# Side-chain changes in a minibinder against a LuxR-family regulator

The target is a two-component transcriptional regulator of the LuxR family, from Bacteroidia.

Target sequence: MNTEVSEKIPIAVADDHSLFRKGLVSLLEDLDFIGEIHEASNGQELLDLLDRADPKPGLVLLDVRMPIMDGVEATERIRAKYPDMKIIILTMQDDENFIVFMIEKGINGYLLKNVEPEELEKALEMLRTRDIYFNERLTDLVVRALHSKGRRPAGIYYDSLFTERELEVIRLICEEYTNAEIADKLNVSKRTVEGHRTMIFEKAGIRNTAGLVLYAVRNGIVKT

Starting binder sequence: SPENRLLVERPLERMKQTDSPKKLVYYAGAVALIASREDDPEERAEFERLADEADAEFRRRNQ

Here is the predicted structure of the unmutated complex.
Amino acid sequence: MNTEVSEKIPIAVADDHSLFRKGLVSLLEDLDFIGEIHEASNGQELLDLLDRADPKPGLVLLDVRMPIMDGVEATERIRAKYPDMKIIILTMQDDENFIVFMIEKGINGYLLKNVEPEELEKALEMLRTRDIYFNERLTDLVVRALHSKGRRPAGIYYDSLFTERELEVIRLICEEYTNAEIADKLNVSKRTVEGHRTMIFEKAGIRNTAGLVLYAVRNGIVKT
Amino acid sequence: SPENRLLVERPLERMKQTDSPKKLVYYAGAVALIASREDDPEERAEFERLADEADAEFRRRNQ
Repeated sequence: MNTEVSEKIPIAVADDHSLFRKGLVSLLEDLDFIGEIHEASNGQELLDLLDRADPKPGLVLLDVRMPIMDGVEATERIRAKYPDMKIIILTMQDDENFIVFMIEKGINGYLLKNVEPEELEKALEMLRTRDIYFNERLTDLVVRALHSKGRRPAGIYYDSLFTERELEVIRLICEEYTNAEIADKLNVSKRTVEGHRTMIFEKAGIRNTAGLVLYAVRNGIVKT
Repeated sequence: SPENRLLVERPLERMKQTDSPKKLVYYAGAVALIASREDDPEERAEFERLADEADAEFRRRNQ
């Protein structure tokens, strides 16, 4: 339907550093394929504007370290509610384990905040029609990360994937506690435990408890 | 820190080279962000001073 006509795409920018965000918006205003630019200073403001926006932004530039709601939680919520919205992380964080963690969350791109304006433009332009933009370095990183999954890395990779609470739930499931027993140990409701299990299964890409136990052993979350 | 000093080099160089007011603002914002993460107040002030010098040079070139 849109193969013949290229419409300007609305974009949202979430970053708590106002001067940096202003400079970024200034660059975006020069891009003729970018439409309306929405601004937020944290993840909660971003979600609120995404709920109200019509048309919805097709691209989101998202900082990681923000007050109130950070970029990790914002990514999770956007992916759950807006599966077609493309998320580009724009951050000072250059830790390879964290980058892989975010890639596994389903982001569409990862850029450092010192990215050259020309690369920023290229990434945004390519993401209009493609699902993924990673530069050559990050492509190599993804390839290495896929290799290490087959060799059971020392657990640090998958510890970043799960929150501390989720790791507690995984370990208790592997120790054969019931949902009721887990709820008691963690001082939460059974419904909360079921919610954690659902998120754990989705994050690990598994369908049942037996699969989770195998996953946990393979990835060093629990000892054999 | 050595890490922050390395990070600030490119945006400062770009500020000195660019003829675009919009790119200048972008690079200056990047330096300000790096400075805000620098724990050593002397280095933080140095990064900010270098950005101010580059901005002043840009303004002189574009009068």

All structures and binding outcomes here are computational estimates, and none has been measured.

## Round 1: A30→L

A30, on the binder's second helix, only grazes target F20. Leucine here is predicted to stabilize the complex, and the variant becomes the incumbent. L30 rests against target F20, K113 and N114, so the longer nonpolar side chain probably fills space that alanine leaves open.

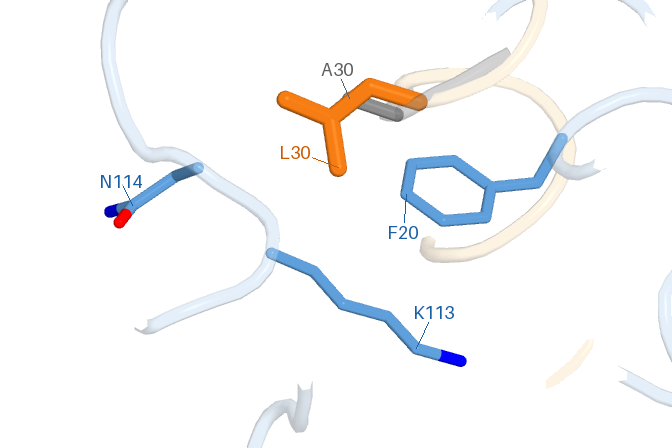
A30→L beside target F20, K113 and N114, with the old side chain gray, the new one orange and target residues blue. In every panel, a dashed line is a polar contact in that particular model; a bond that most other predictions lack is treated as absent in the text.

## Round 2: K23→P + Y26→W

On the same helix, K23 lies against target P117 and forms a salt bridge with E118. Binder Y26 nestles among target F20, G23, L24, L27 and P117 and hydrogen-bonds to the backbone of K113 and V115. The pair is predicted to destabilize the complex severely, so the incumbent stays.

No reliable binding arrangement emerges. Proline may disturb the helix and tryptophan may fit the tyrosine's site poorly, but their effects cannot be separated.

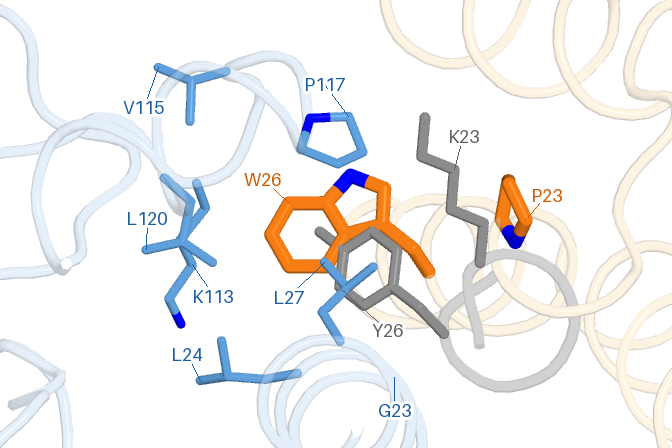
K23→P + Y26→W, with target G23, L24, L27, K113, V115 and P117.

## Round 3: V25→A

V25, also on helix 2, just brushes target G23. Predicted stability is essentially unchanged with alanine, and the change is not kept. A25 skims target G23 and S26, which suggests a marginal position. Elsewhere, binder K22 loses a salt bridge to target D30, and binder R37 comes near the like charge of target K113.

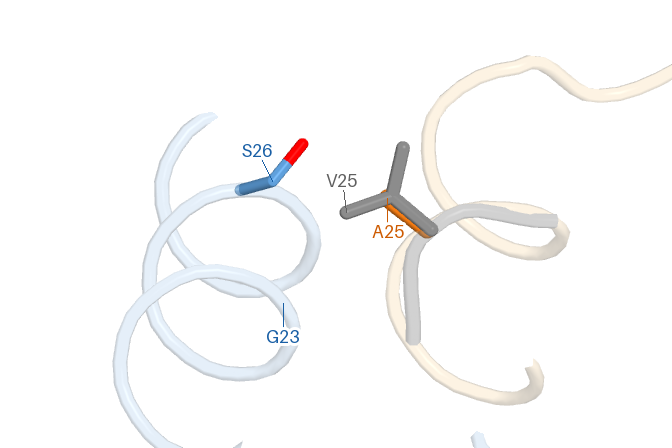
V25→A next to target G23 and S26.

## Round 4: V25→A + L33→F

Binder V25 has only its glancing contact with target G23, while L33, further along helix 2, sits against target H17, F20, M92 and K113. Together the changes are predicted to stabilize the complex, and both enter the incumbent.

A25 remains peripheral. F33 contacts target H17, M92 and K113 but not F20, and binder R37 leaves target M92. Since V25→A alone is neutral, phenylalanine probably supplies the gain, perhaps because a flat ring suits this surface.

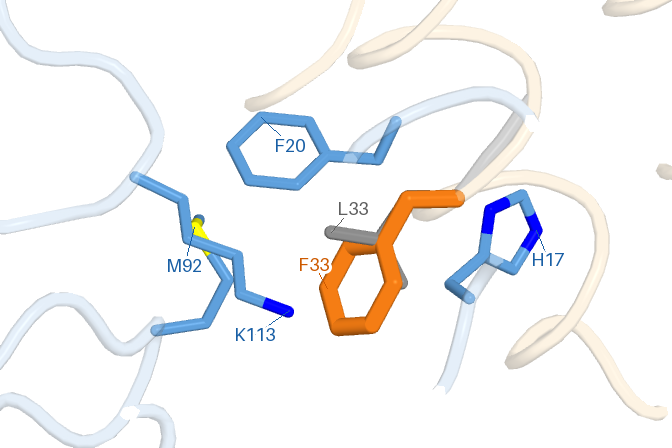
L33→F among target H17, F20, M92 and K113, with the old binder superimposed on the new pose.

## Round 5: K23→E

This change reverses the charge of the binder lysine that lies on target P117 and pairs with E118. The prediction is a strongly destabilized complex, and lysine is retained. E23 sits close to target E118, so repulsion likely replaces attraction. A new contact between binder F33 and target F20 does not compensate.

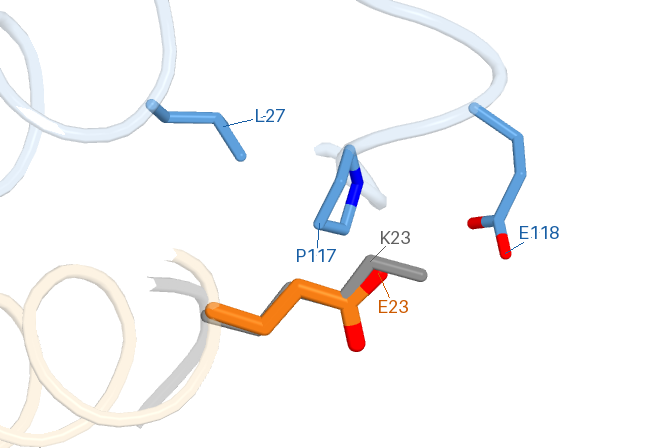
K23→E near target L27, P117 and E118.

## Round 6: K23→S

Here a small, neutral residue replaces the same lysine beside target P117 and E118. Serine is predicted to destabilize the complex greatly, leaving the incumbent in place. The binder's position becomes uncertain. Because serine brings no negative charge, losing lysine's salt bridge and packing appears costly even without repulsion.

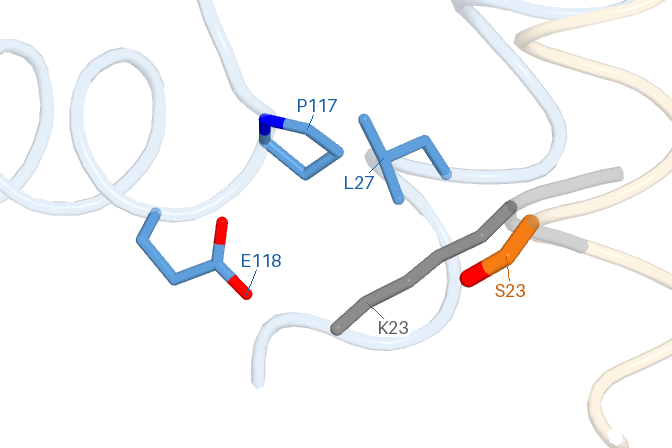
K23→S, with target L27, P117 and E118.

## Round 7: L7→V + Y26→E

L7, on the binder's first helix, touches target M92, and binder Y26 occupies the site lined by target F20, L24, L27 and P117. A large destabilization is predicted, and neither change is kept. There is no dependable pose to inspect. A carboxylate in that nonpolar site is the likelier problem, though the shorter valine could contribute.

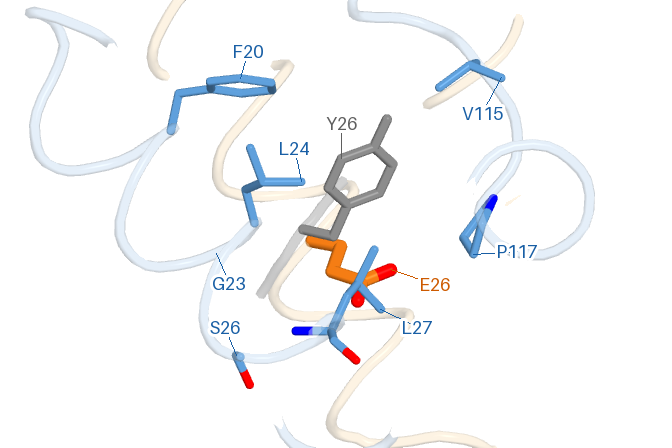
Y26→E among target F20, L24, L27, V115 and P117, with the variant placed on the earlier design's pose.

## Round 8: R10→K + Y27→R

Binder R10, on helix 1, forms a salt bridge with target E116 and a hydrogen bond to the backbone of N114. Binder Y27, on helix 2, hydrogen-bonds to target E116 and leans on P117. Changing both is predicted to destabilize the complex markedly, so the incumbent stands.

K10 and R27 each pair with target E116, and R27 still meets P117. Binder Y26 gains contact with target L120, and binder A32 a backbone hydrogen bond to target H17. However, the bonds from position 10 to target N114 and from Y26 to target V115 disappear. These backbone bonds may matter more than added charge pairing, but neither change is tested alone.

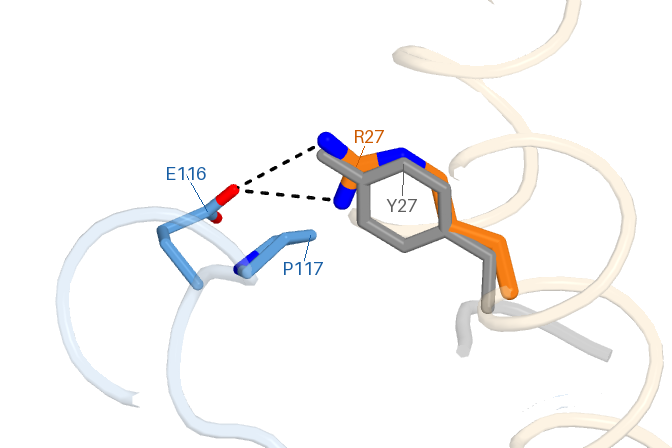
Y27→R beside target E116 and P117, with the old binder overlaid on the new pose.

## Round 9: F33→Y

This adds a hydroxyl to the binder ring lying against target H17, M92 and K113. The complex is predicted to be about as stable as before, and F33 stays. Tyrosine keeps the same neighbours, suggesting that the ring does the work. Binder A32 gains a backbone hydrogen bond to target H17, while binder Y26 loses touch with target G23.

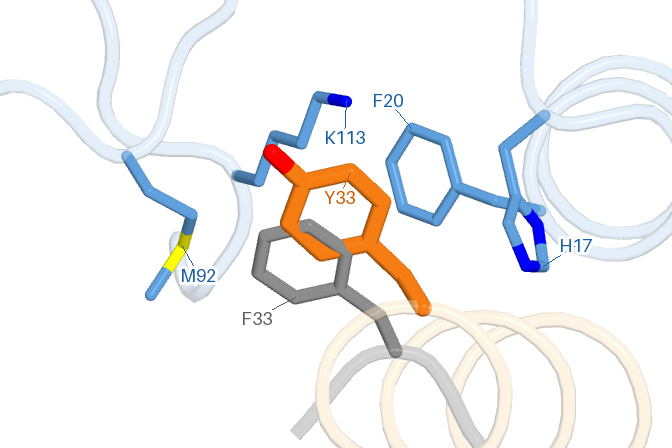
F33→Y, with target H17, F20, M92 and K113.

## Round 10: K22→S

K22, early in the binder's second helix, lies along target S26 and D30. Serine is predicted to stabilize the complex substantially and joins the incumbent. S22 still touches target S26 and now hydrogen-bonds to D30. A short polar group may engage this aspartate at less cost than a long, flexible lysine.

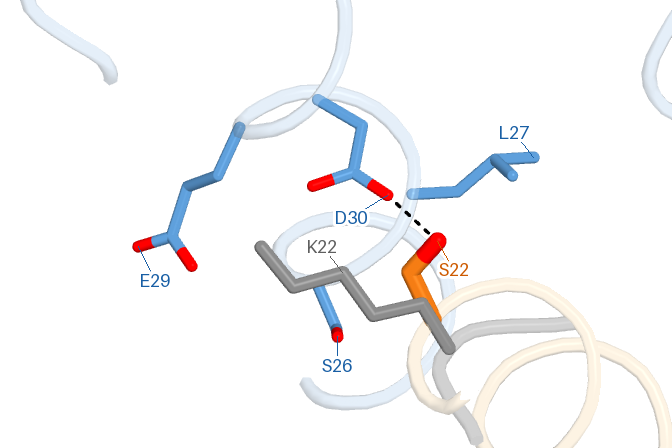
K22→S near target S26, L27, E29 and D30.

## Round 11: L7→F

Binder L7, which rests on target M92, becomes aromatic. This is predicted to destabilize the complex, so leucine remains. F7 touches the same methionine, and the contacts do not explain the loss.

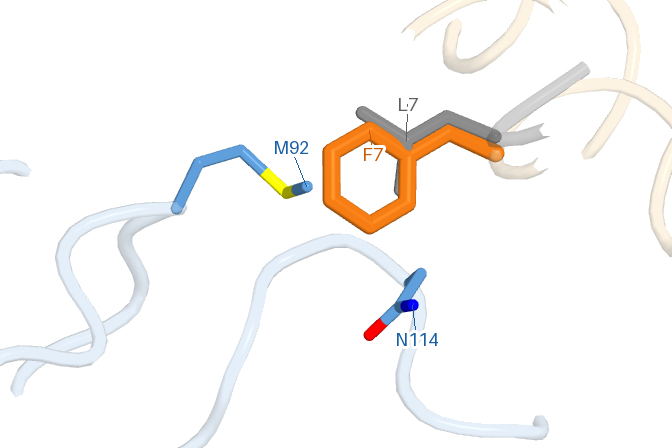
L7→F beside target M92 and N114.

## Round 12: R14→V

R14 reaches from the binder's first helix to form a salt bridge with target E116. Valine leaves predicted stability much the same and is not adopted.

V14 has no persistent target contact. Binder S22 picks up target L27, and binder S36 loses its hydrogen bond to target H17. The R14 bridge seems dispensable, perhaps because binder R10 and Y27 already engage that glutamate.

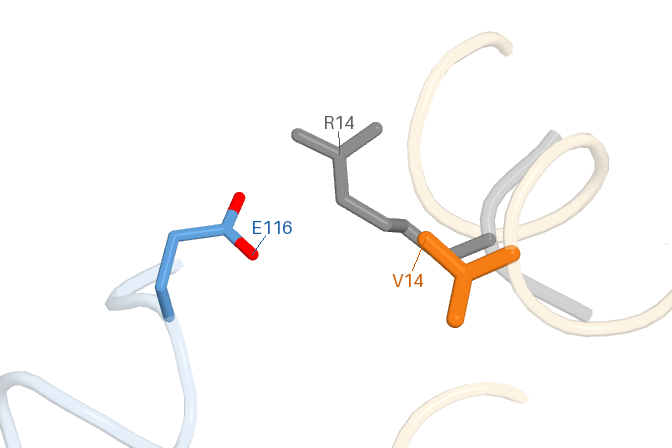
R14→V, with target E116.

## Round 13: Y26→K

In the incumbent, Y26 fits against target F20, L24, L27 and P117 and bonds to the backbone of K113 and V115. With lysine, the complex is predicted to be heavily destabilized, and tyrosine is kept. The variant cannot be placed with confidence. A flexible, charged chain presumably reproduces neither the ring's packing nor its hydrogen-bond geometry.

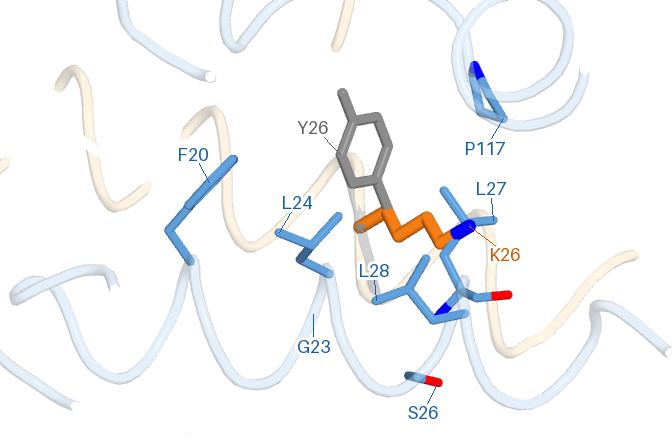
Y26→K among target F20, G23, L24, L27 and P117, with the variant set on the earlier design's pose.

## Round 14: K23→A + Y26→F

Binder K23 contacts target P117 and E118, while binder Y26 combines ring packing with bonds to the target backbone at K113 and V115. The combination is predicted to destabilize the complex sharply, and the incumbent holds.

A23 scarcely reaches target L27 and P117. F26 still sits among target F20, G23, L24, L27 and P117, and binder S22 gains contact with target L27. The missing salt bridge and backbone bonds are the likely causes. Since other replacements of K23 are very costly alone, the hydroxyl's own worth remains unresolved.

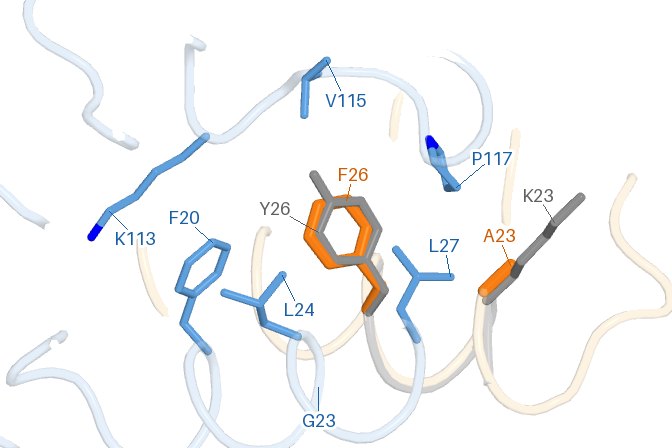
K23→A + Y26→F, with target F20, L24, L27, K113, V115 and P117.

## Round 15: L7→F + L30→T

Binder L7 touches target M92, and binder L30 covers target F20, K113 and N114. Destabilization is predicted for this pair, and neither change is carried forward.

F7 now meets target M92, L112, K113 and N114, with a backbone hydrogen bond to N114. T30 bonds to the backbone of target K113 and touches N114 but loses F20, while binder I34 gains target M92. Losing nonpolar contact may offset these additions, but L7→F is unfavorable alone, so threonine's share is unclear.

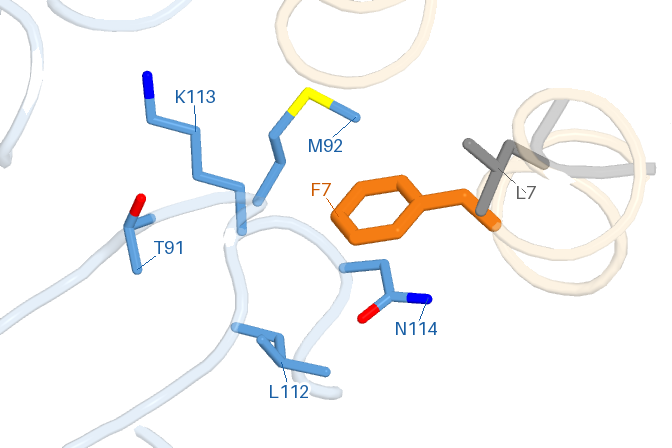
L7→F near target T91, M92, L112, K113 and N114.

## The best design and what the target favors

The best design is the incumbent from round 10, carrying K22→S + V25→A + A30→L + L33→F. Its complex is confidently modelled and predicted to be far more stable than the starting one.

Final binder sequence: SPENRLLVERPLERMKQTDSPSKLAYYAGLVAFIASREDDPEERAEFERLADEADAEFRRRNQ

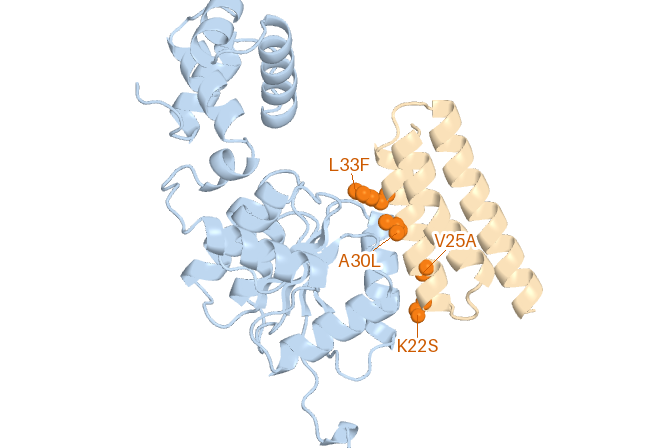
The final complex, with the target pale blue, the binder pale orange and side chains that differ from the start as orange spheres.

The predictions favor an interface carried mainly by the binder's second helix. They call for tyrosine at 26, facing target F20, L24, L27 and P117 within reach of the backbone, and lysine at 23, opposite target E118. Around these, they prefer a small hydrogen-bonding serine at 22 beside target D30, a nonpolar leucine at 30 against target F20, and an aromatic ring at 33 by target H17 and M92. Binder R10 and Y27 are best kept at target E116, though they are tested only together. Binder positions 14 and 25 tolerate the smaller residues tried.

The predictions argue against charged residues at binder position 26, acidic or short ones at 23, and phenylalanine in place of leucine at 7.